Client: The target is the sulfur relay protein DsrH from Gammaproteobacteria.

Target sequence: MTLHTLNRAPSNAALLADCLRACSSGDTLLLIEDGAYCALAGQPIAWPIGVTVCALAADVAARGLDNRLASSIEQVDDAGFVQLCCEHARVISWY

Starting nanobody: DVQLVESGGGLVQAGGSLRVSCAASGRDSVFNLMGWFRQAPGKEREFVAAITRVVGSTYYADSVKGRFTISRDSAKNTVYLQMNSLKPEDTAVYYCAAAYQHDKDLPYLEDFYDYWGQGTQVTVSS

Predicted complex (target, then binder):
């Protein structure tokens, strides 16, 4: 199991596409910083089957997105982020 | 070849406790949402509880809040339902259900779930 972090908005389509192609079933994708914009409701993003997509709560709040996220995406606080890092064998950062 | 296997059902007296478990196995058996439904004789199947894989968000039917606790063991790909303060109206077949996707508005709907176990009987005597 791999934890992926993505910090670029969906306008960076090439980085997003590379990230999604590297995800495997059982992986977690955590959207951080400007990556939180990928979590907005109505974004035409096909999340890979078997991948859990989360957004970092602090980055969502900092951007004013709290009530605008897709219903399929959960928010993780800073303690949860640390726990994800501990629970995954690898972390890959997409920036 | 996904399988959900429930265990731990049985007969218990009112006020007692019971723990049921559901183990998921097979190819692509990593689910973002797992939970429990129950069906009493002559009634429709109803939602009981669900838990998400990563964040561990929990959802409960109003009728079981404060009495039932759902938890998971990701290493064993297993979810548990600890049932305390059991009442005769909790008597039902308890079904494990799993969905590849999570949606915070939909965990209560049985049509949202992709796979179902065969069920385990829980009987609470008065």
């Amino acid at each position: 199991m791999t934890l992926h972090t993505l910090n670029r908005a969906p306008s960076n389509a090439a980085l997003l596409a590379d990230c999604l192609r590297a995800c495997s079933s059982g992986d977690t994708l955590l959207l951080i910083e400007d990556g939180a914009y990928c979590a907005l409701a109505g974004q035409p993003i096909a999340w890979p089957i078997g991948v859990t997509v989360c957004a970092l709560a602090a980055d969502v709040a900092a951007r004013g997105l709290d009530n605008r996220l897709a219903s399929s995406i959960e928010q993780v606080d800073d303690a949860g982020f640390v726990q994800l890092c501990c629970e995954h064998a690898r972390v890959i950062s997409w920036y | 070849d996904v399988q959900l296997v429930e265990s731990g059902g049985g007969l218990v007296q009112a006020g007692g406790s019971l723990r049921v478990s559901c183990a998921a196995s097979g190819r692509d058996s990593v689910f973002n949402l797992m939970g429990w439904f129950r069906q009493a004789p002559g009634k429709e199947r109803e939602f009981v509880a669900a838990i998400t894989r990563v964040v561990g968000s929990t959802y409960y039917a109003d009728s079981v809040k404060g009495r039932f606790t759902i938890s998971r063991d990701s290493a064993k790909n297993t979810v548990y339902l600890q049932m305390n303060s059991l009442k005769p109206e909790d008597t039902a077949v308890y079904y494990c259900a799993a969905a590849y996707q999570h949606d915070k508005d939909l965990p209560y709907l049985e049509d949202f779930y992709d796979y179902w176990g065969q069920g385990t009987q829980v009987t609470v005597s008065s």

Consultant: Every structure and binding outcome discussed here is computed rather than measured.

Client: Numbering sequentially along each chain, the first step gives the binder leucine in place of Val55 and tyrosine in place of Asp105. What happens?

Consultant: Predicted affinity decreases, so neither is kept. In CDR2, Leu55 adds target Val76 to valine's contact with target Glu74. In CDR3, Tyr105 rests against target Ser71, which aspartate only grazes. However, binder Val54 loses target Cys54, so the added bulk may displace the loop.

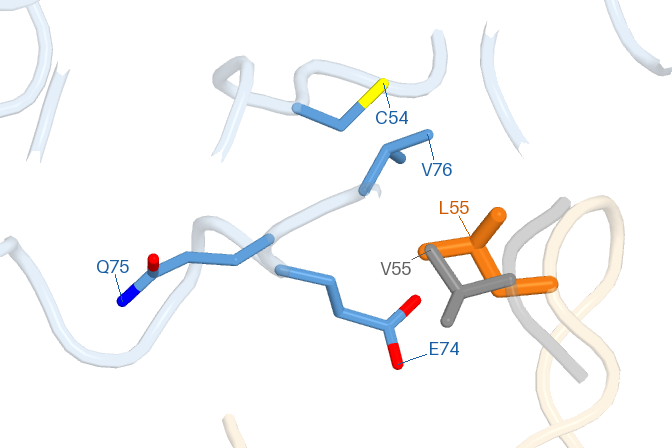
Leucine (orange) in place of Val55 (gray), with target Cys54, Glu74 and Val76 (blue). Dashes in these pictures mark polar contacts in a single prediction; some don't hold up in repeat predictions, and the text doesn't count them.

Client: What about arginine in place of binder Thr52 and leucine in place of Val54?

Consultant: This is a far poorer predicted binder, with no reliable placement on the target. In the parent sequence, binder Thr52 hydrogen-bonds to target Glu74, while Val54 sits against target Thr52, Cys54 and Leu84. Arginine could complement glutamate's charge, but either larger side chain may lack room.

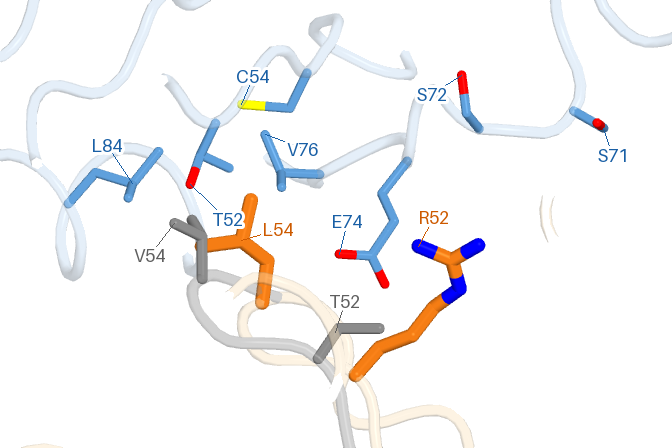
Arginine in place of Thr52 and leucine in place of Val54, with target Thr52, Cys54, Glu74 and Leu84.

Client: And arginine in place of Ser57, with glutamine in place of Asp103?

Consultant: The pair comes out far behind in the prediction. Ser57 normally hydrogen-bonds to target Glu74, and Asp103 to target Ser71. Longer side chains might overshoot those partners, though the variant's position is too uncertain to tell.

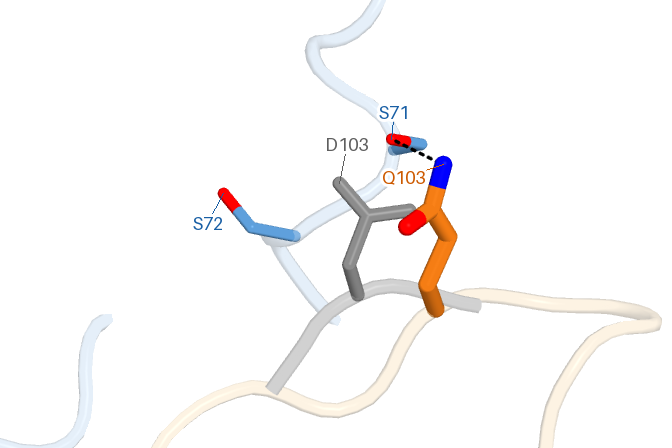
Glutamine in place of Asp103, with target Ser71 and Ser72.

Client: Next is tyrosine in place of Ser57 and asparagine in place of His102.

Consultant: The modelled interface deteriorates sharply, leaving no trustworthy arrangement. Both original residues meet target Glu74, serine through a hydrogen bond and histidine through packing. A bulky ring at 57 may be the problem, but the mutations cannot be separated.

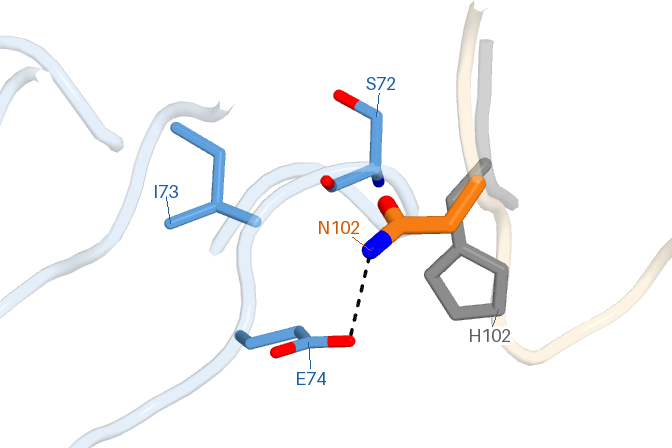
Asparagine in place of His102, with target Ser72, Ile73 and Glu74.

Client: How does tyrosine in place of both Val55 and Asp105 fare?

Consultant: It is predicted to weaken binding greatly. Valine's fit against target Glu74 and aspartate's light touch on target Ser71 give way to an unsettled complex. Tyr105 also appears in the milder first step, which casts suspicion on Tyr55.

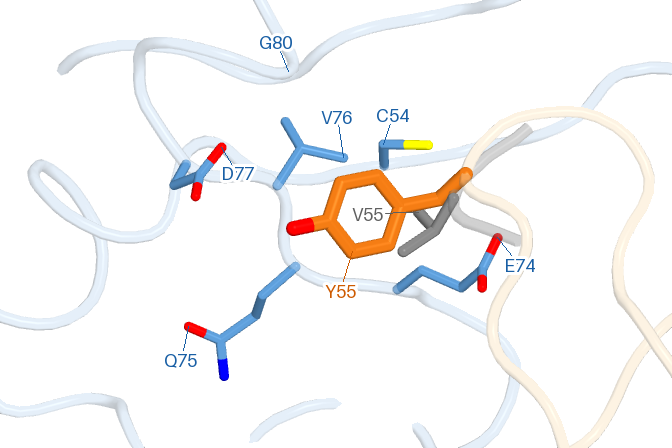
Tyrosine in place of Val55, with target Cys54, Glu74, Val76 and Gly80.

Client: And tyrosine in place of Val55 alone?

Consultant: Predicted affinity again decreases steeply, so this mutation suffices to unsettle the complex. The space beside target Glu74 probably suits a compact valine better than an aromatic ring.

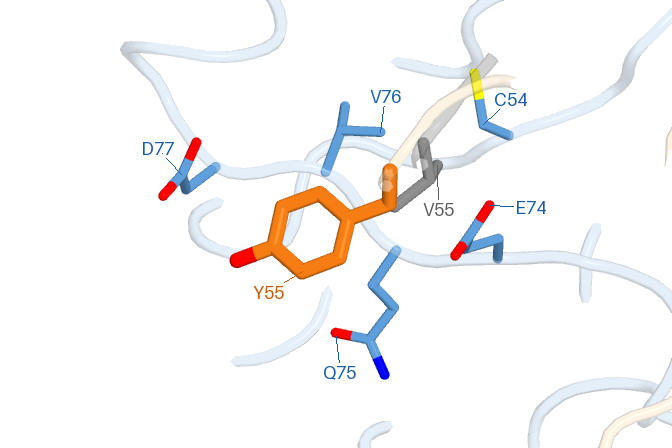
Tyrosine in place of Val55, with target Cys54, Glu74 and Val76.

Client: What of histidine in place of Val55 and glutamine in place of Lys104?

Consultant: That makes a much poorer predicted binder, with no dependable contacts to inspect. Histidine puts another ring where valine meets target Glu74. Lys104 lies against target Ser71 and shares a backbone hydrogen bond with it, which glutamine could in principle preserve, but either mutation may contribute.

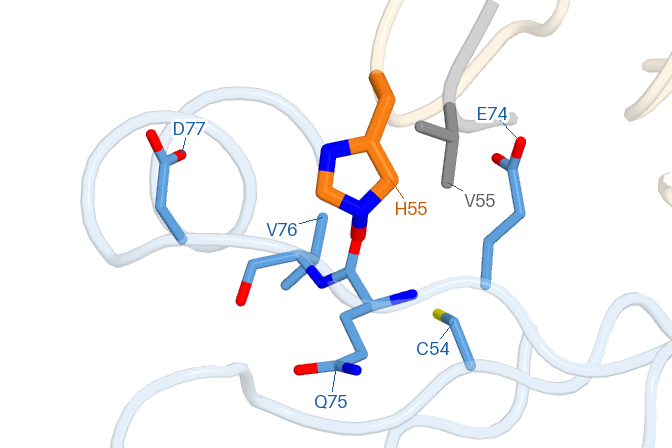
Histidine in place of Val55, with target Cys54, Glu74 and Val76.

Client: Next is threonine in place of Ser57 and proline in place of His102.

Consultant: The modelled interface improves, and this becomes the parent sequence. Threonine retains a hydroxyl and the hydrogen bond to target Glu74, while proline packs against that glutamate as histidine does. Binder Asp28 gains a hydrogen bond to target Ser25, and binder Asn32 loses one to the backbone of target Val51. Both new residues restrict backbone motion, so either may steady its loop.

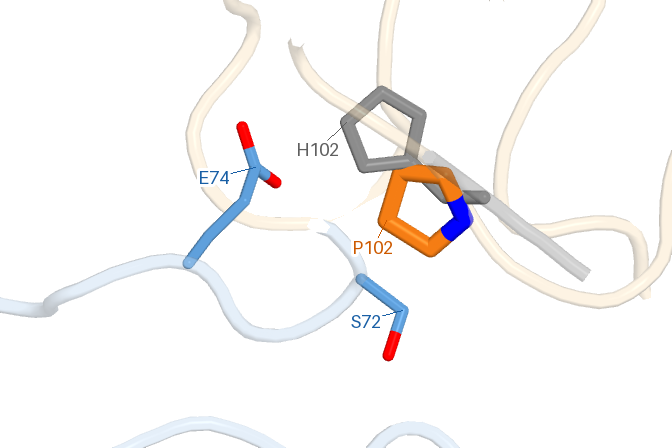
Proline in place of His102, with target Ser72 and Glu74.

Client: What does valine in place of Asn32, in CDR1, do?

Consultant: It comes out ahead in the prediction and is carried forward. Asparagine packs against and hydrogen-bonds to target Thr52, whereas valine only brushes target Gly50, Val51, Thr52 and Glu74. Hydrogen bonds from binder Asp28 to target Ser25 and binder Arg53 to target Thr52 also disappear. The contacts do not explain the gain.

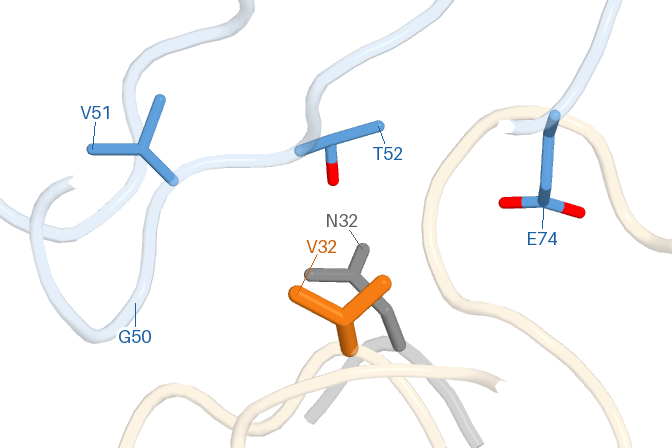
Valine in place of Asn32, with target Gly50, Val51, Thr52 and Glu74.

Client: And asparagine in place of Gln101?

Consultant: Predicted affinity decreases sharply, and the binder cannot be placed convincingly. Gln101 only skims target Trp47 and Ser72, so its contacts offer little reason why a slightly shorter amide costs so much.

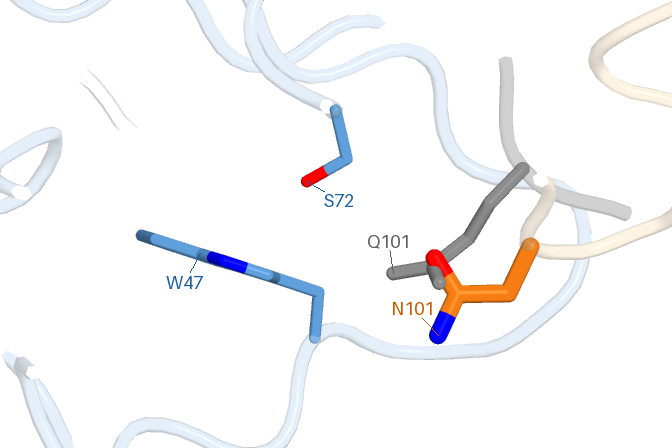
Asparagine in place of Gln101, overlaid on the parent's pose, with target Trp47 and Ser72.

Client: How about alanine in place of Val54 and isoleucine in place of Tyr100?

Consultant: Together they are predicted to weaken binding severely, leaving the docking uncertain. Val54 rests on target Thr52, and Tyr100 on target Ile49. Both replacements are smaller and may cover those surfaces less well.

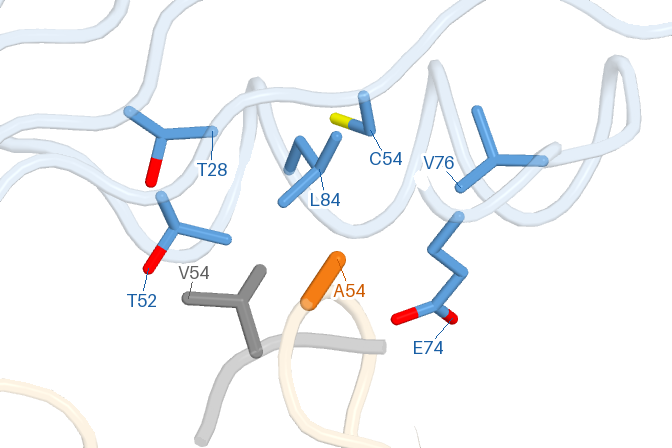
Alanine in place of Val54, with target Thr52, Cys54 and Leu84.

Client: And lysine in place of Val55?

Consultant: It comes out far behind in the prediction. Although valine's neighbour, target Glu74, is acidic, no credible complex emerges with lysine. As with the other replacements here, compact shape seems to matter most.

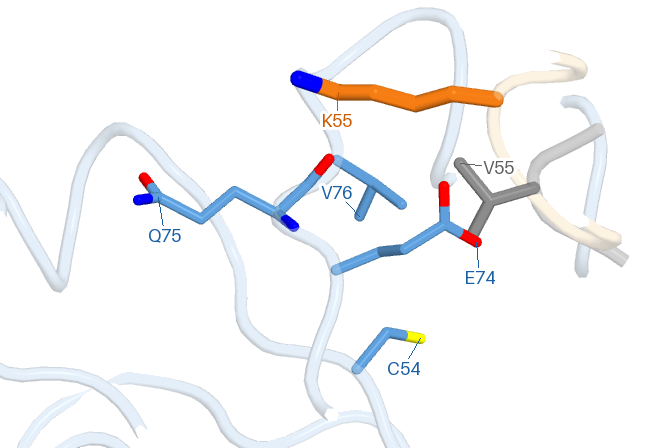
Lysine in place of Val55, with target Cys54, Glu74 and Val76.

Client: What follows from glutamate in place of Val30 and isoleucine in place of Tyr100?

Consultant: The modelled interface deteriorates badly and becomes ill-defined. Val30 lies loosely beside target Ser25, Gly26 and Gly50, which offer glutamate no positive partner. Losing the tyrosine ring on target Ile49 could equally be responsible.

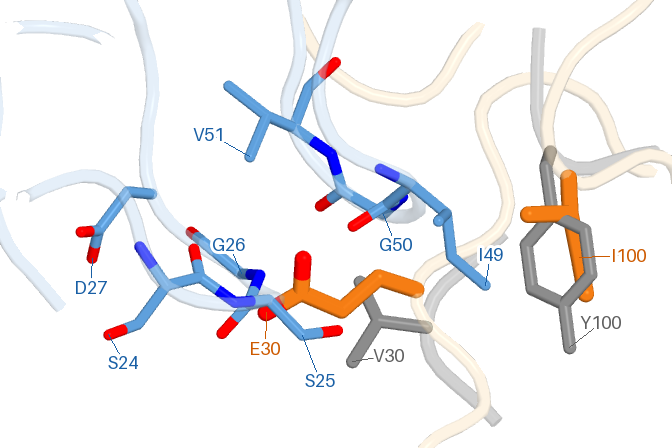
Glutamate in place of Val30 and isoleucine in place of Tyr100, overlaid on the parent's pose, with target Ser25, Gly26, Ile49 and Gly50.

Client: Next is glycine in place of Asp111.

Consultant: This is a much poorer predicted binder, though neither residue consistently touches the target. Binder Pro102 loses target Glu74, while binder Asp28 regains its bond to target Ser25, and binder Val32 and Arg53 engage target Thr52. These shifts do not clearly explain the drop; glycine may loosen CDR3.

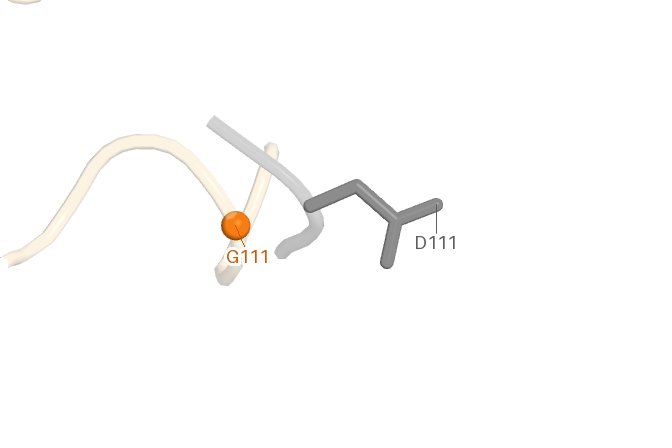
Glycine in place of Asp111, with no target residue near enough to draw.

Client: What about lysine in place of Arg53 and arginine in place of Thr57?

Consultant: Predicted affinity decreases greatly, with no clear binding geometry. Arg53 only grazes target Met1, Gly26 and Thr52, while Thr57 hydrogen-bonds to target Glu74. The result fits a preference for a small hydroxyl at 57 without isolating it.

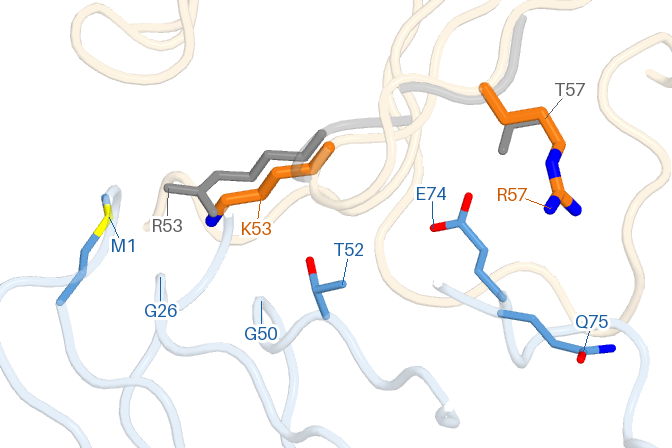
Lysine in place of Arg53 and arginine in place of Thr57, overlaid on the parent's pose, with target Gly26, Thr52 and Glu74.

Client: And lysine in place of Arg53 with isoleucine in place of Tyr100?

Consultant: The variant falls far behind in the prediction, and its placement is unreliable. Lysine keeps the charge but lacks arginine's flat, hydrogen-bonding tip. Every pair containing Ile100 fares badly, suggesting that the ring on target Ile49 matters, though it is never changed alone.

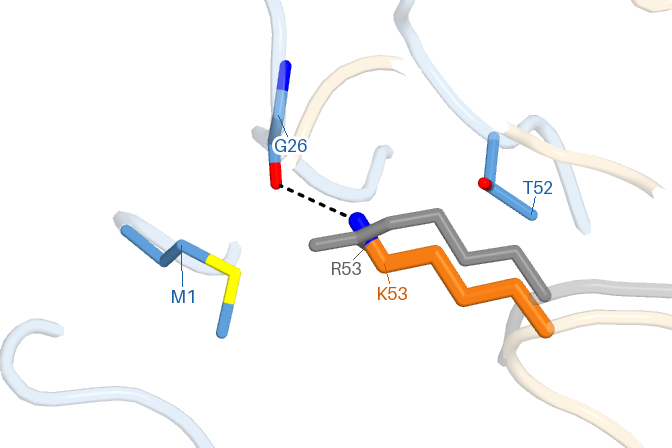
Lysine in place of Arg53, with target Met1, Gly26 and Thr52.

Client: How does leucine in place of Arg53 do?

Consultant: It is predicted to weaken binding drastically, and no convincing complex forms. Arginine's faint contacts with target Met1, Gly26 and Thr52 do not account for that, but this single mutation shows the position is sensitive.

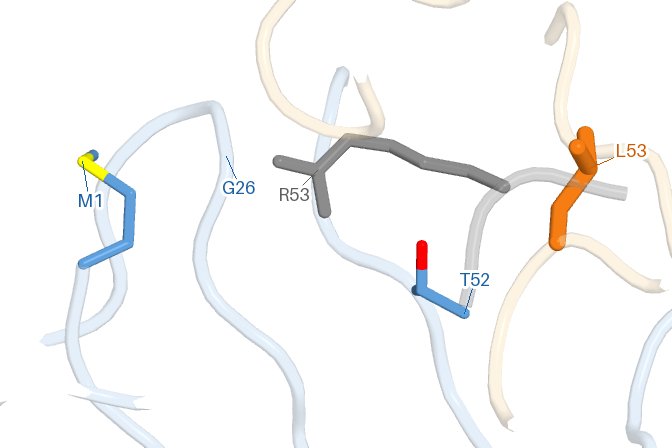
Leucine in place of Arg53, with target Met1, Gly26 and Thr52.

Client: What of arginine in place of Lys104 and alanine in place of Pro107?

Consultant: Predicted affinity increases, and both enter the parent sequence. Arg104 keeps lysine's packing and backbone bond with target Ser71, and adds hydrogen bonds to the backbone of target Leu69 and Ala70. Binder Val32 now settles against target Gly50 and Thr52, and binder Val55 against target Cys54. Arginine's several donors plausibly suit exposed carbonyls. Position 107 has no lasting contact either way, but could help indirectly.

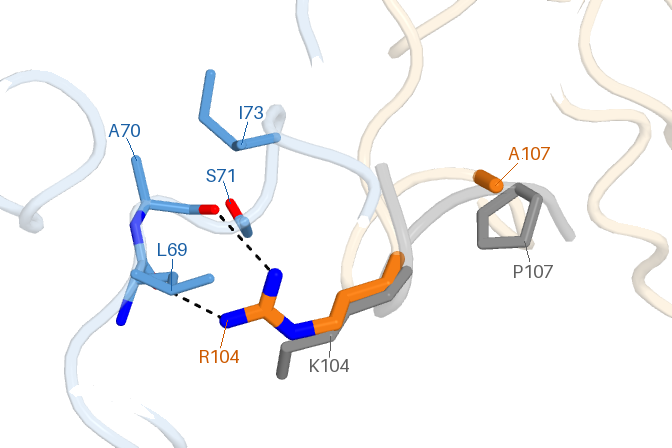
Arginine in place of Lys104 and alanine in place of Pro107, with target Leu69, Ala70 and Ser71.

Client: And asparagine in place of Val32 with glutamate in place of binder Thr52?

Consultant: The modelled interface deteriorates greatly. Asn32 hydrogen-bonds to target Thr52 but lacks valine's packing on target Gly50. Glu52 trades a hydrogen bond with target Glu74 for a close like charge, a likely source of repulsion. Binder Arg104 gains bonds to the backbone of target Ser71 and Ile73, but binder Val55 loses target Cys54 and binder Pro102 loses target Glu74.

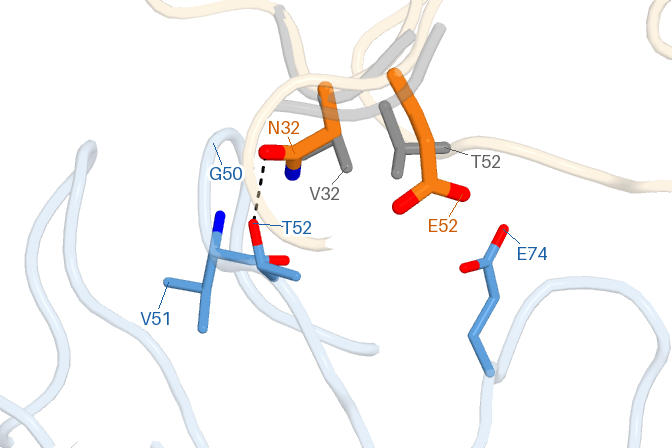
Asparagine in place of Val32 and glutamate in place of Thr52, with target Gly50, Thr52 and Glu74.

Client: Which design is best overall?

Consultant: The one carrying Val32, Thr57, Pro102, Arg104 and Ala107, a far better predicted binder than the start, with a confidently modelled interface.

Its sequence: DVQLVESGGGLVQAGGSLRVSCAASGRDSVFVLMGWFRQAPGKEREFVAAITRVVGTTYYADSVKGRFTISRDSAKNTVYLQMNSLKPEDTAVYYCAAAYQPDRDLAYLEDFYDYWGQGTQVTVSS

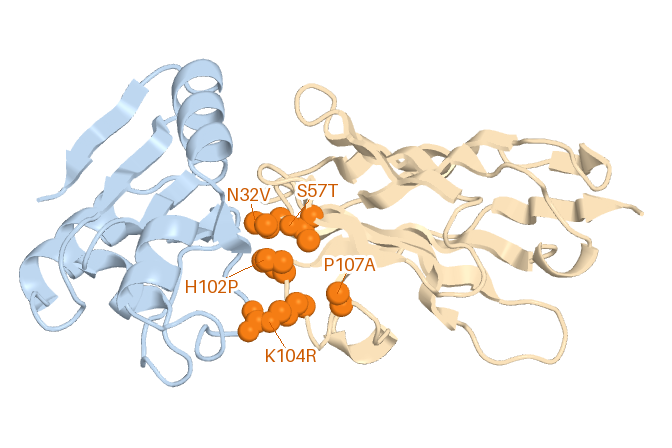
The final complex, with the target pale blue, the binder pale orange and the changed side chains as orange spheres.

Client: So what does this target want from a binder?

Consultant: The predictions favor compact residues around target Glu74: small hydroxyl side chains at binder positions 52 and 57, with Val55 and Pro102 packed alongside. Binder Val32 and Val54 cover target Thr52, and binder Tyr100 covers target Ile49. At the target's Leu69 to Ser71 loop, they favor hydrogen bonds from binder Asp103 and Arg104. Support for several of these choices comes only from paired mutations.

They argue against long or aromatic side chains at 55, and probably against bulk at 52 or 57 and negative charge facing target Glu74. They also favor keeping binder Arg53, Gln101 and Asp111, whose tested replacements are costly even though these residues make little direct contact.